User: My target is a putative metal-dependent hydrolase from bacteria, and my binder is a nanobody.

Target: MASVLVTDPRRPIGPLELPDPIRASDVARWIDEIEELPSNLRLLASQLEDDQLDVRYREGGWTVRQIVHHMADSHLNAFIRVKWALTEENPVIKDYDDRMWAELPDSTGACIGLSLDMLDTLHARWIELLVALTPTDLASPFQHPESGPTRIDATIGLYAWHGRHHLAQISALAHRQGWMAGAS

Starting nanobody: DVQLQESGGGSVQAGGSLTLSCTASGLDFFVPIIGWYRQAPGKERELIATITRRGRTRYKDSVQGRFIITRDNTGDNTKSTVTLQMNRLKPEDTAVYYCNTYNFLVNADTWGQGTRVTVSS

Modelled complex:
């Protein structure tokens, strides 16, 4: 396995880096990555035992269980934000406190199958929307209260990266712990 | 490690057909998309078709309707055979064709050795 082991387990694939300008081929690749994410997560999670889900991916970090539930929460919010951007003029979207959400009982304790199933259906609906967007749609702006102005095309790139980012956190933990078949 | 092996290249008259094959092994959840690129002499390598693990295809406009990409995965998803059916070939399709995948864990492409396609006018 040609894995990159980074010095910061919080960012195993580094920070988000978007191309400037964003091209149609970038968006197409990101949409495909978003579509594939739920099955990739399910494939990775199937290699873990239930007690391994409650191991933190780093000291002071979330457990694998919390990460899986976070991905569902985060991508649900993203889906909604894209719809607001398409139906309103440059809306200010509501941010959420992902750290506080990840500590709620459904995030700390619920079966990950709930969020895996949620991601399957959410991403199926999301892809139906994304593949239909025109270049004008992709340029639609909205205001994030913390990070400022952004566009739907950049948001697509962010959430393709977000899926990769969290998948890599779980994978890196599993490899460090020797849980993966073929880990060496 | 991901390994890619192309085959099926050769020479054909304009209007003919060729089928390229790419055997991909060592796949995992970080390498879900496989693509075909081509590089004509003196030109940049260009992406012409992609296919995801689930079978969603995308094509460059210049090959849309003439080329068909398909994918057959093993049940454990560690191997795939990806086929590029190239129909109604034109002299401008002459190039070395490469199978590719992008491993987003390491931000790196993996390439096959390439297979040469020559289309005579």
């Amino acid at each position: 396995m040609a894995s990159v082991l980074v010095t910061d387990p919080r960012r195993p694939i580094g920070p988000l880096e978007l191309p400037d300008p964003i091209r149609a081929s970038d968006v197409a690749r990101w949409i495909d990555e978003i579509e594939e994410l739920p099955s990739n997560l399910r494939l990775l999670a199937s290699q873990l035992e239930d007690d391994q889900l409650d191991v933190r991916y780093r000291e002071g970090g979330w457990t694998v269980r919390q990460i899986v539930h976070h991905m569902a929460d985060s991508h649900l919010n993203a889906f909604i934000r894209v719809k607001w951007a398409l139906t309103e003029e440059n809306p200010v979207i509501k941010d959420y406190d992902d750290r506080m959400w990840a500590e709620l009982p459904d995030s700390t304790g619920a079966c990950i199958g709930l969020s895996l199933d949620m991601l399957d259906t959410l991403h199926a609906r999301w892809i139906e929307l994304l593949v239909a967007l025109t270049p004008t749609d992709l340029a639609s702006p909205f205001q994030h209260p913390e990070s400022g102005p952004t566009r739907i095309d950049a948001t697509i790139g962010l959430y393709a990266w977000h899926g990769r980012h969290h998948l890599a956190q779980i994978s890196a933990l599993a490899h460090r712990q020797g849980w993966m078949a073929g880990a060496s | 490690d991901v390994q890619l092996q192309e085959s099926g290249g050769g020479s054909v008259q304009a209007g003919g057909s060729l089928t390229l094959s790419c055997t991909a092994s060592g796949l995992d959840f970080f390498v879900p998309i496989i693509g075909w690129y081509r590089q004509a002499p003196g030109k940049e390598r260009e992406l012409i078709a992609t296919i995801t693990r689930r079978g969603r295809t995308r094509y460059k406009d210049s090959v849309q309707g003439r080329f068909i990409i398909t994918r057959d995965n093993t049940g454990d998803n560690t191997k795939s055979t990806v086929t590029l059916q190239m129909n109604r070939l034109k002299p401008e399709d002459t190039a070395v064709y490469y199978c590719n995948t992008y491993n987003f864990l390491v931000n790196a492409d993996t390439w096959g050795q390439g297979t040469r396609v020559t289309v005579s006018s």

Where do they meet?

Model: On a mostly helical surface of the target. It has an acidic stretch, Asp32, Glu35 and Glu36, and a more hydrophobic area where Leu44, Leu167 and Ala168 lie near Asn40 and Arg164. The nanobody's CDR2 loop faces the acids, while CDR1 and CDR3 bring phenylalanines to the other area. Numbering runs sequentially along each chain, without an antibody scheme. Every structure and outcome here is computed rather than measured.

User: Do Ile33 to Lys, Arg53 to Gly and Arg54 to Lys push the nanobody's affinity up or down?

Model: Up, by prediction, so this variant becomes the working design. In CDR1, Ile33 only grazes the target, whereas Lys33 forms a salt bridge with target Asp32. In CDR2, Gly53 trades arginine's hydrogen bond to target Asn40 for a backbone one to Glu36. Lys54 keeps its predecessor's contacts with target Glu36 and also rests against Glu35. The new charge pair may help, but the whole pose shifts, and no single mutation can take the credit.

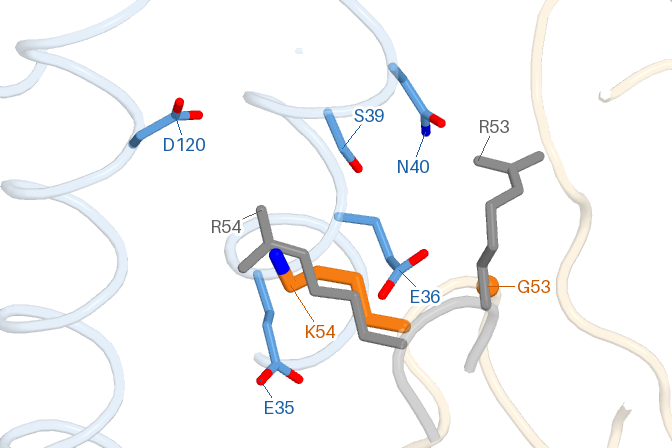
Arg54 to Lys and Arg53 to Gly, with old side chains gray, new ones orange and target residues, including Glu35, Glu36 and Asn40, blue. The close-ups each come from a single predicted structure, whose polar contacts are dashed; the discussion ignores those that don't recur across predictions.

User: Verdict on Lys33 to Ile, Gly53 to Ile and Lys54 to Val?

Model: Strongly detrimental in the prediction, with no reliable pose. Lys33's salt bridge is no longer possible, and branched hydrocarbons replace two residues whose backbones bond to target Glu36. They may suit that acidic surface poorly.

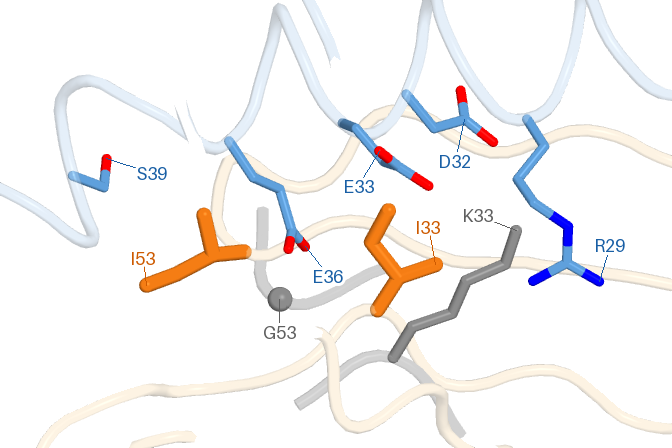
Lys33 to Ile and Gly53 to Ile near target Asp32, Glu33 and Glu36.

User: Do Phe29 to Gly, Phe104 to Leu and Ala108 to Ser compromise binding relative to the working design?

Model: Yes, predicted binding suffers greatly, and the placement becomes uncertain. Phe29 in CDR1 nestles against target Asn40, Leu44, Leu167 and Met180, while Phe104 in CDR3 lies against target Arg164 and Leu167. The binder's Ala108 has no steady contact, so losing one or both rings is the likelier cause.

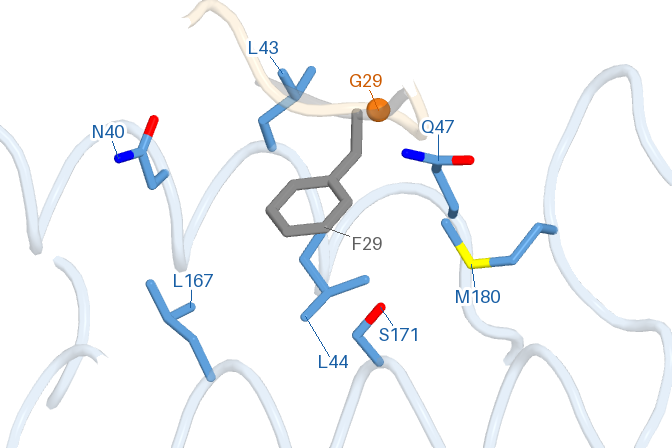
Phe29 to Gly beside target Asn40, Leu44, Leu167 and Met180.

User: Would Phe30 to Asn and Lys54 to His likely loosen the binder's hold?

Model: Yes, the modelled hold is far weaker, with no clear docking. Phe30 in CDR1 touches target Asn40, and Lys54 lies along target Glu35 and Glu36. Asparagine offers less packing surface, and histidine's ring may fit differently from a flexible chain.

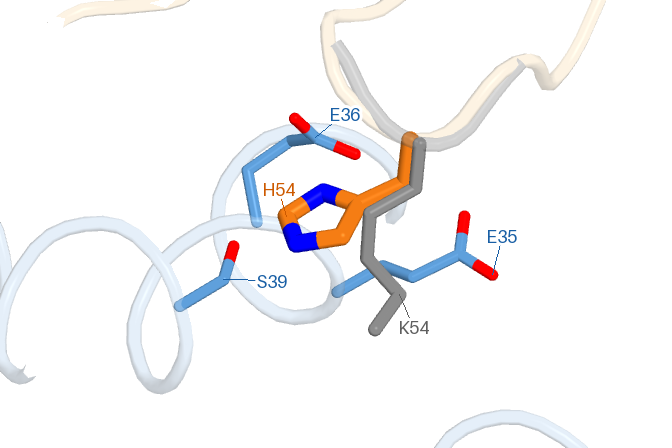
Lys54 to His, laid onto the earlier pose, near target Glu35 and Glu36.

User: What do Phe29 to Leu and Arg58 to Met do to the strength of the complex?

Model: They are predicted to weaken it sharply, leaving no trustworthy pose. Leucine may fill Phe29's hydrophobic patch less completely. In CDR2, Arg58 touches target Ala28 and forms a salt bridge with Asp32, a pairing that uncharged methionine cannot make.

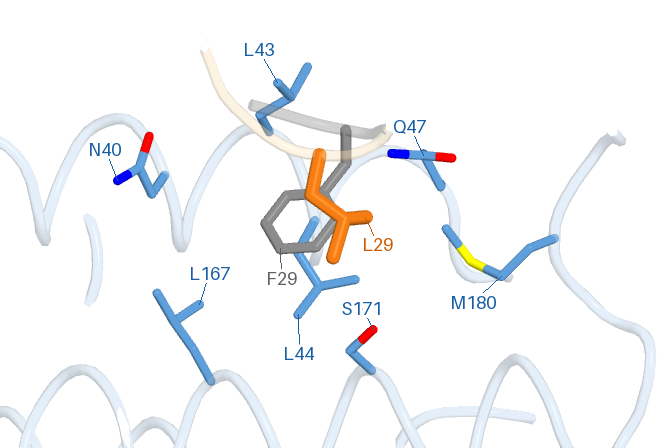
Phe29 to Leu among target Leu43, Leu44, Leu167 and Met180.

User: Do Phe104 to Gln and Leu105 to Tyr move affinity up or down?

Model: Up, as computed, and both CDR3 mutations join the working design. Gln104 still meets target Arg164 but gives up Leu167. Where Leu105 touches target Ala168 and Ser171, Tyr105 spans Asn40, Arg164, Leu167 and Ala168 and hydrogen-bonds to Asn40. A ring with a polar tip plausibly suits this mixed surface. Binder Asn107 also gains a hydrogen bond to the backbone of target Ile13.

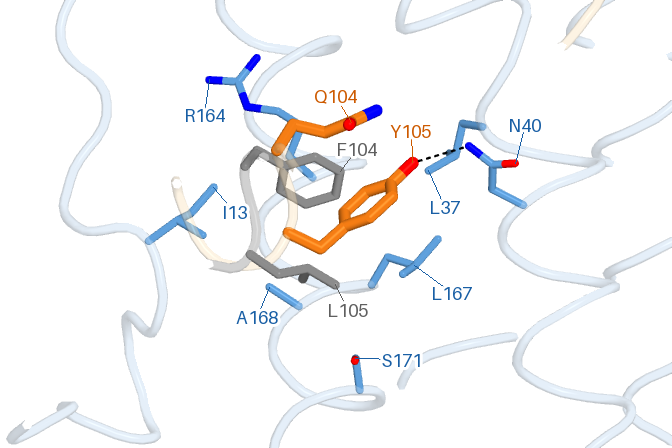
Leu105 to Tyr and Phe104 to Gln near target Asn40, Arg164, Leu167 and Ala168.

User: Your verdict on Phe30 to Tyr, Gly53 to Leu and Arg56 to Trp?

Model: Very detrimental, the prediction says, and the binder finds no settled position. Tryptophan removes Arg56's salt bridge with target Glu35. Leucine adds hydrophobic bulk near target Glu36, and tyrosine adds a hydroxyl to the ring touching target Asn40. Any of these could contribute.

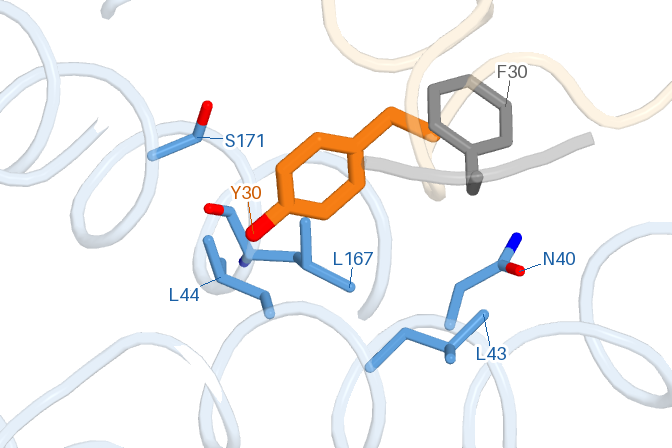
Phe30 to Tyr, overlaid on the earlier pose, near target Asn40, Leu43 and Leu44.

User: Would Phe30 to Asn and Lys54 to Arg compromise the hold?

Model: Yes, a large loss is expected, with the pose unresolved. Arginine keeps the positive charge beside target Glu35 and Glu36, and the starting design accommodates it. Suspicion therefore falls on removing Phe30's ring from target Asn40, a change now shared by two poor variants, though not tested alone.

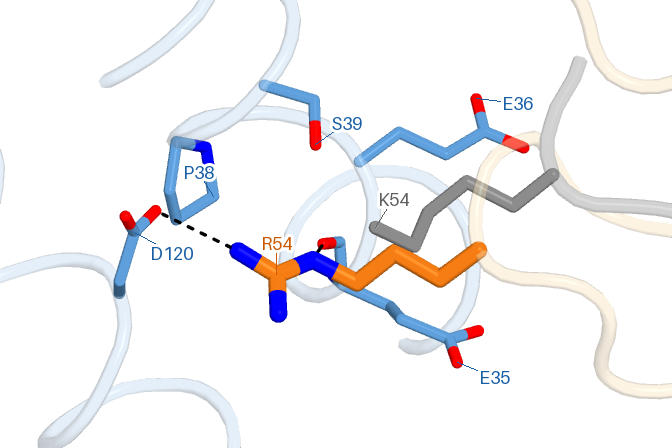
Lys54 to Arg beside target Glu35, Glu36 and Ser39.

User: How do Asp28 to Thr, Thr52 to Asp and Asn107 to Pro affect the complex's strength?

Model: The computed complex is much weaker and its geometry uncertain. Asp28 in CDR1 hydrogen-bonds to target His175, and Asn107 to target Ile13, so both links are at risk. Thr52 in CDR2 sits against target Asp32 and Glu36, which would probably repel an aspartate.

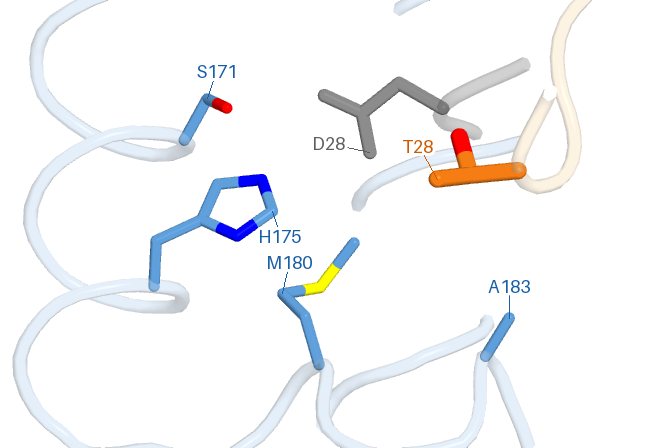
Asp28 to Thr, placed on the earlier pose, near target His175 and Met180.

User: Up or down for affinity with Lys54 to Ala and Tyr105 to Ile?

Model: Far down in the prediction, without a dependable pose. Alanine offers little side chain to lay against target Glu35 and Glu36. Isoleucine lacks both tyrosine's broad ring and a hydroxyl for target Asn40.

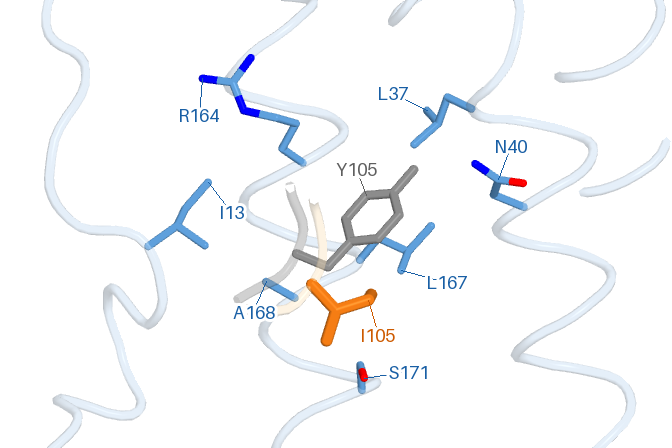
Tyr105 to Ile, laid onto the earlier pose, near target Asn40, Arg164 and Leu167.

User: Verdict on Gln104 to Ser and Tyr105 to Asp?

Model: Predicted to be highly detrimental, with no convincing docking. Both original residues lean on target Arg164. Aspartate could in principle pair with it, but the two shorter side chains probably sacrifice too much packing.

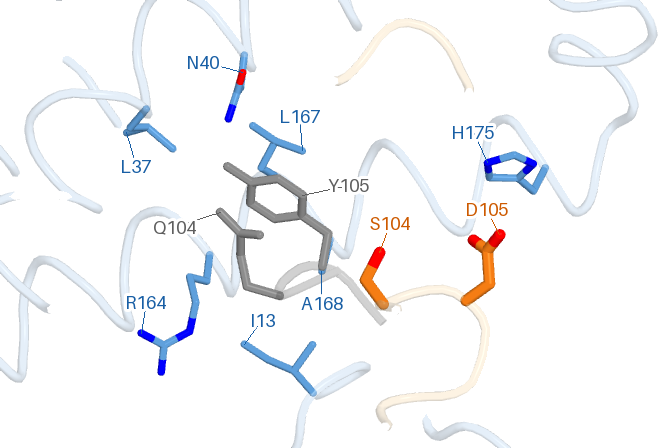
Tyr105 to Asp and Gln104 to Ser, overlaid on the earlier pose, near target Asn40 and Arg164.

User: Do Ile34 to Met and Lys54 to Leu compromise binding?

Model: No, they improve predicted binding, and both enter the working design. Leu54 lies against target Glu35 and Glu36 just as lysine does, suggesting that a charge is unnecessary there. Position 34 in CDR1 makes no steady target contact before or after. Binder Lys33 loses its salt bridge and Asn107 its hydrogen bond, so the contacts don't explain the gain.

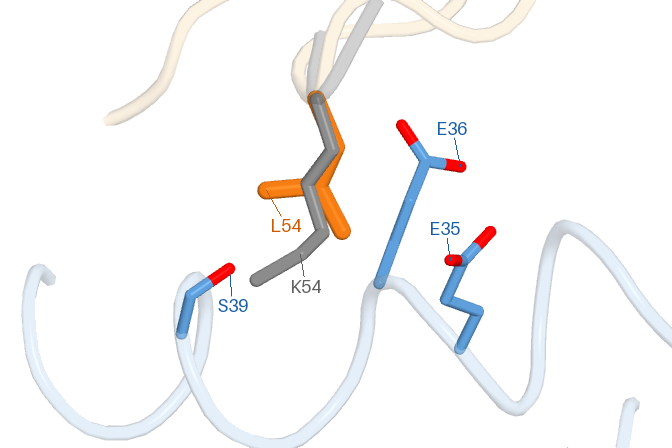
Lys54 to Leu beside target Glu35, Glu36 and Ser39.

User: Would Thr52 to Asn, Arg58 to His and Tyr105 to Gln likely loosen the hold?

Model: Yes, severely, according to the prediction, which cannot place the binder with confidence. Thr52 and Arg58 both meet target Asp32, and shorter, mostly neutral histidine is unlikely to preserve the salt bridge. Glutamine can hydrogen-bond but lacks the ring that Tyr105 spreads over target Leu167 and Ala168.

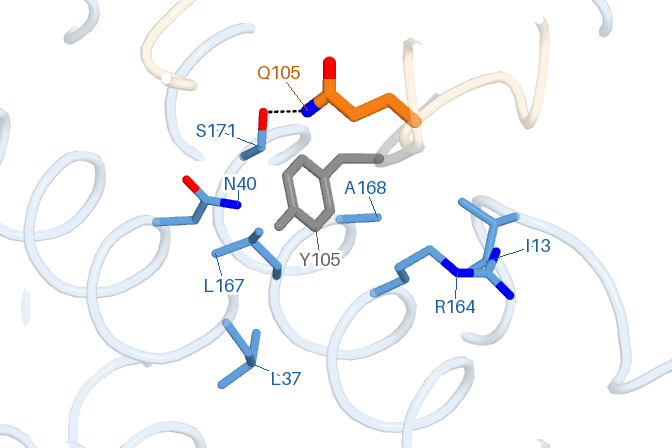
Tyr105 to Gln near target Asn40, Arg164, Leu167 and Ala168.

User: What do Lys33 to Ile, Gln104 to Phe and Tyr105 to Leu do to the complex?

Model: They greatly weaken the modelled complex, although it keeps a pose. Lys33 only brushes target Arg29, whereas Ile33 rests on target Asp32. Phe104 adds target Asn40 and Leu167 to glutamine's Arg164 contact, and CDR2 gains hydrogen bonds to target Glu36. Leu105, however, retains only target Leu167 and Ala168. Losing tyrosine's reach and hydrogen bond may outweigh the additions.

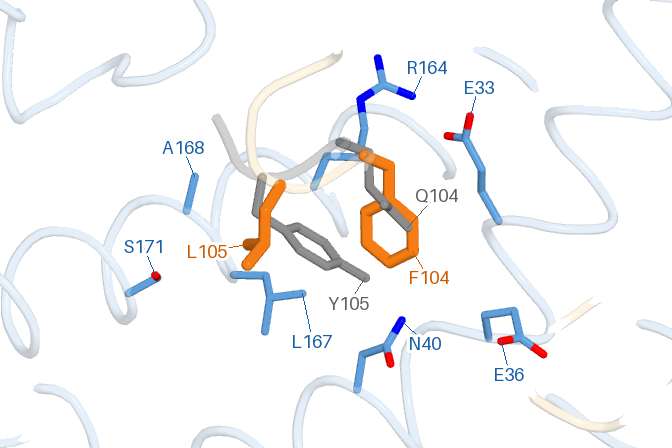
Tyr105 to Leu and Gln104 to Phe near target Asn40, Arg164 and Leu167.

User: Do Asp28 to Glu, Gln104 to Arg and Tyr105 to Glu push affinity up or down?

Model: Steeply down, as computed, with no credible pose. The longer acid at binder position 28 may disturb the bond to target His175. Arg104 brings a like charge toward target Arg164, and Glu105 puts an acid where a ring covers partly hydrophobic surface.

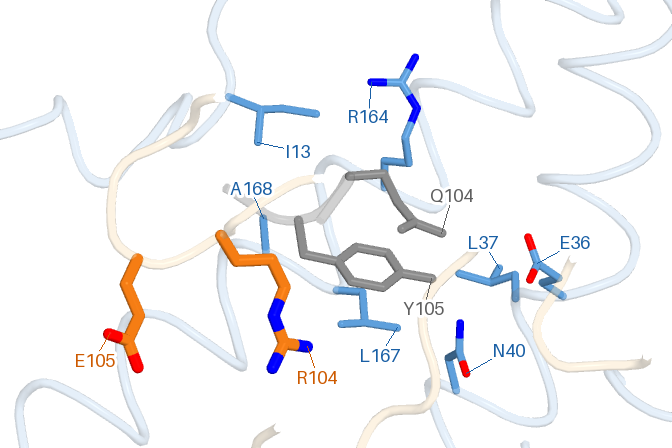
Tyr105 to Glu and Gln104 to Arg, placed on the earlier pose, near target Asn40, Arg164 and Leu167.

User: Which design comes out best overall?

Model: The one carrying Lys33, Met34, Gly53, Leu54, Gln104 and Tyr105. It is predicted to bind far better than the start, with a confidently modelled interface.

Final nanobody: DVQLQESGGGSVQAGGSLTLSCTASGLDFFVPKMGWYRQAPGKERELIATITGLGRTRYKDSVQGRFIITRDNTGDNTKSTVTLQMNRLKPEDTAVYYCNTYNQYVNADTWGQGTRVTVSS

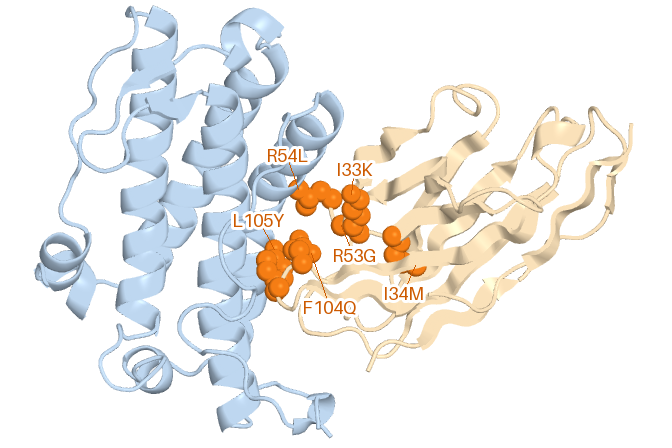
The final complex, with the target pale blue, the binder pale orange and side chains that differ from the start as orange spheres.

User: What does this target want from a binder?

Model: The predictions favor aromatic rings on the more hydrophobic area: Phe29 against target Leu43, Leu44, Leu167 and Met180, Phe30 against target Asn40, and Tyr105 bonding to that asparagine while covering target Arg164, Leu167 and Ala168. Polar residues flank them, with Asp28 at target His175 and Gln104 at target Arg164.

Along the acidic stretch, they favor Arg56 and Arg58 for salt bridges, small neutral Thr52, Gly53 with its backbone bond to target Glu36, and a side chain such as leucine at 54 for packing.

They disfavor shrinking the rings at binder positions 29, 30 and 105, replacing Arg56 or Arg58, branched hydrocarbons at 53, and acids at 52 or 105. Because every variant combines mutations, each of these preferences remains an inference.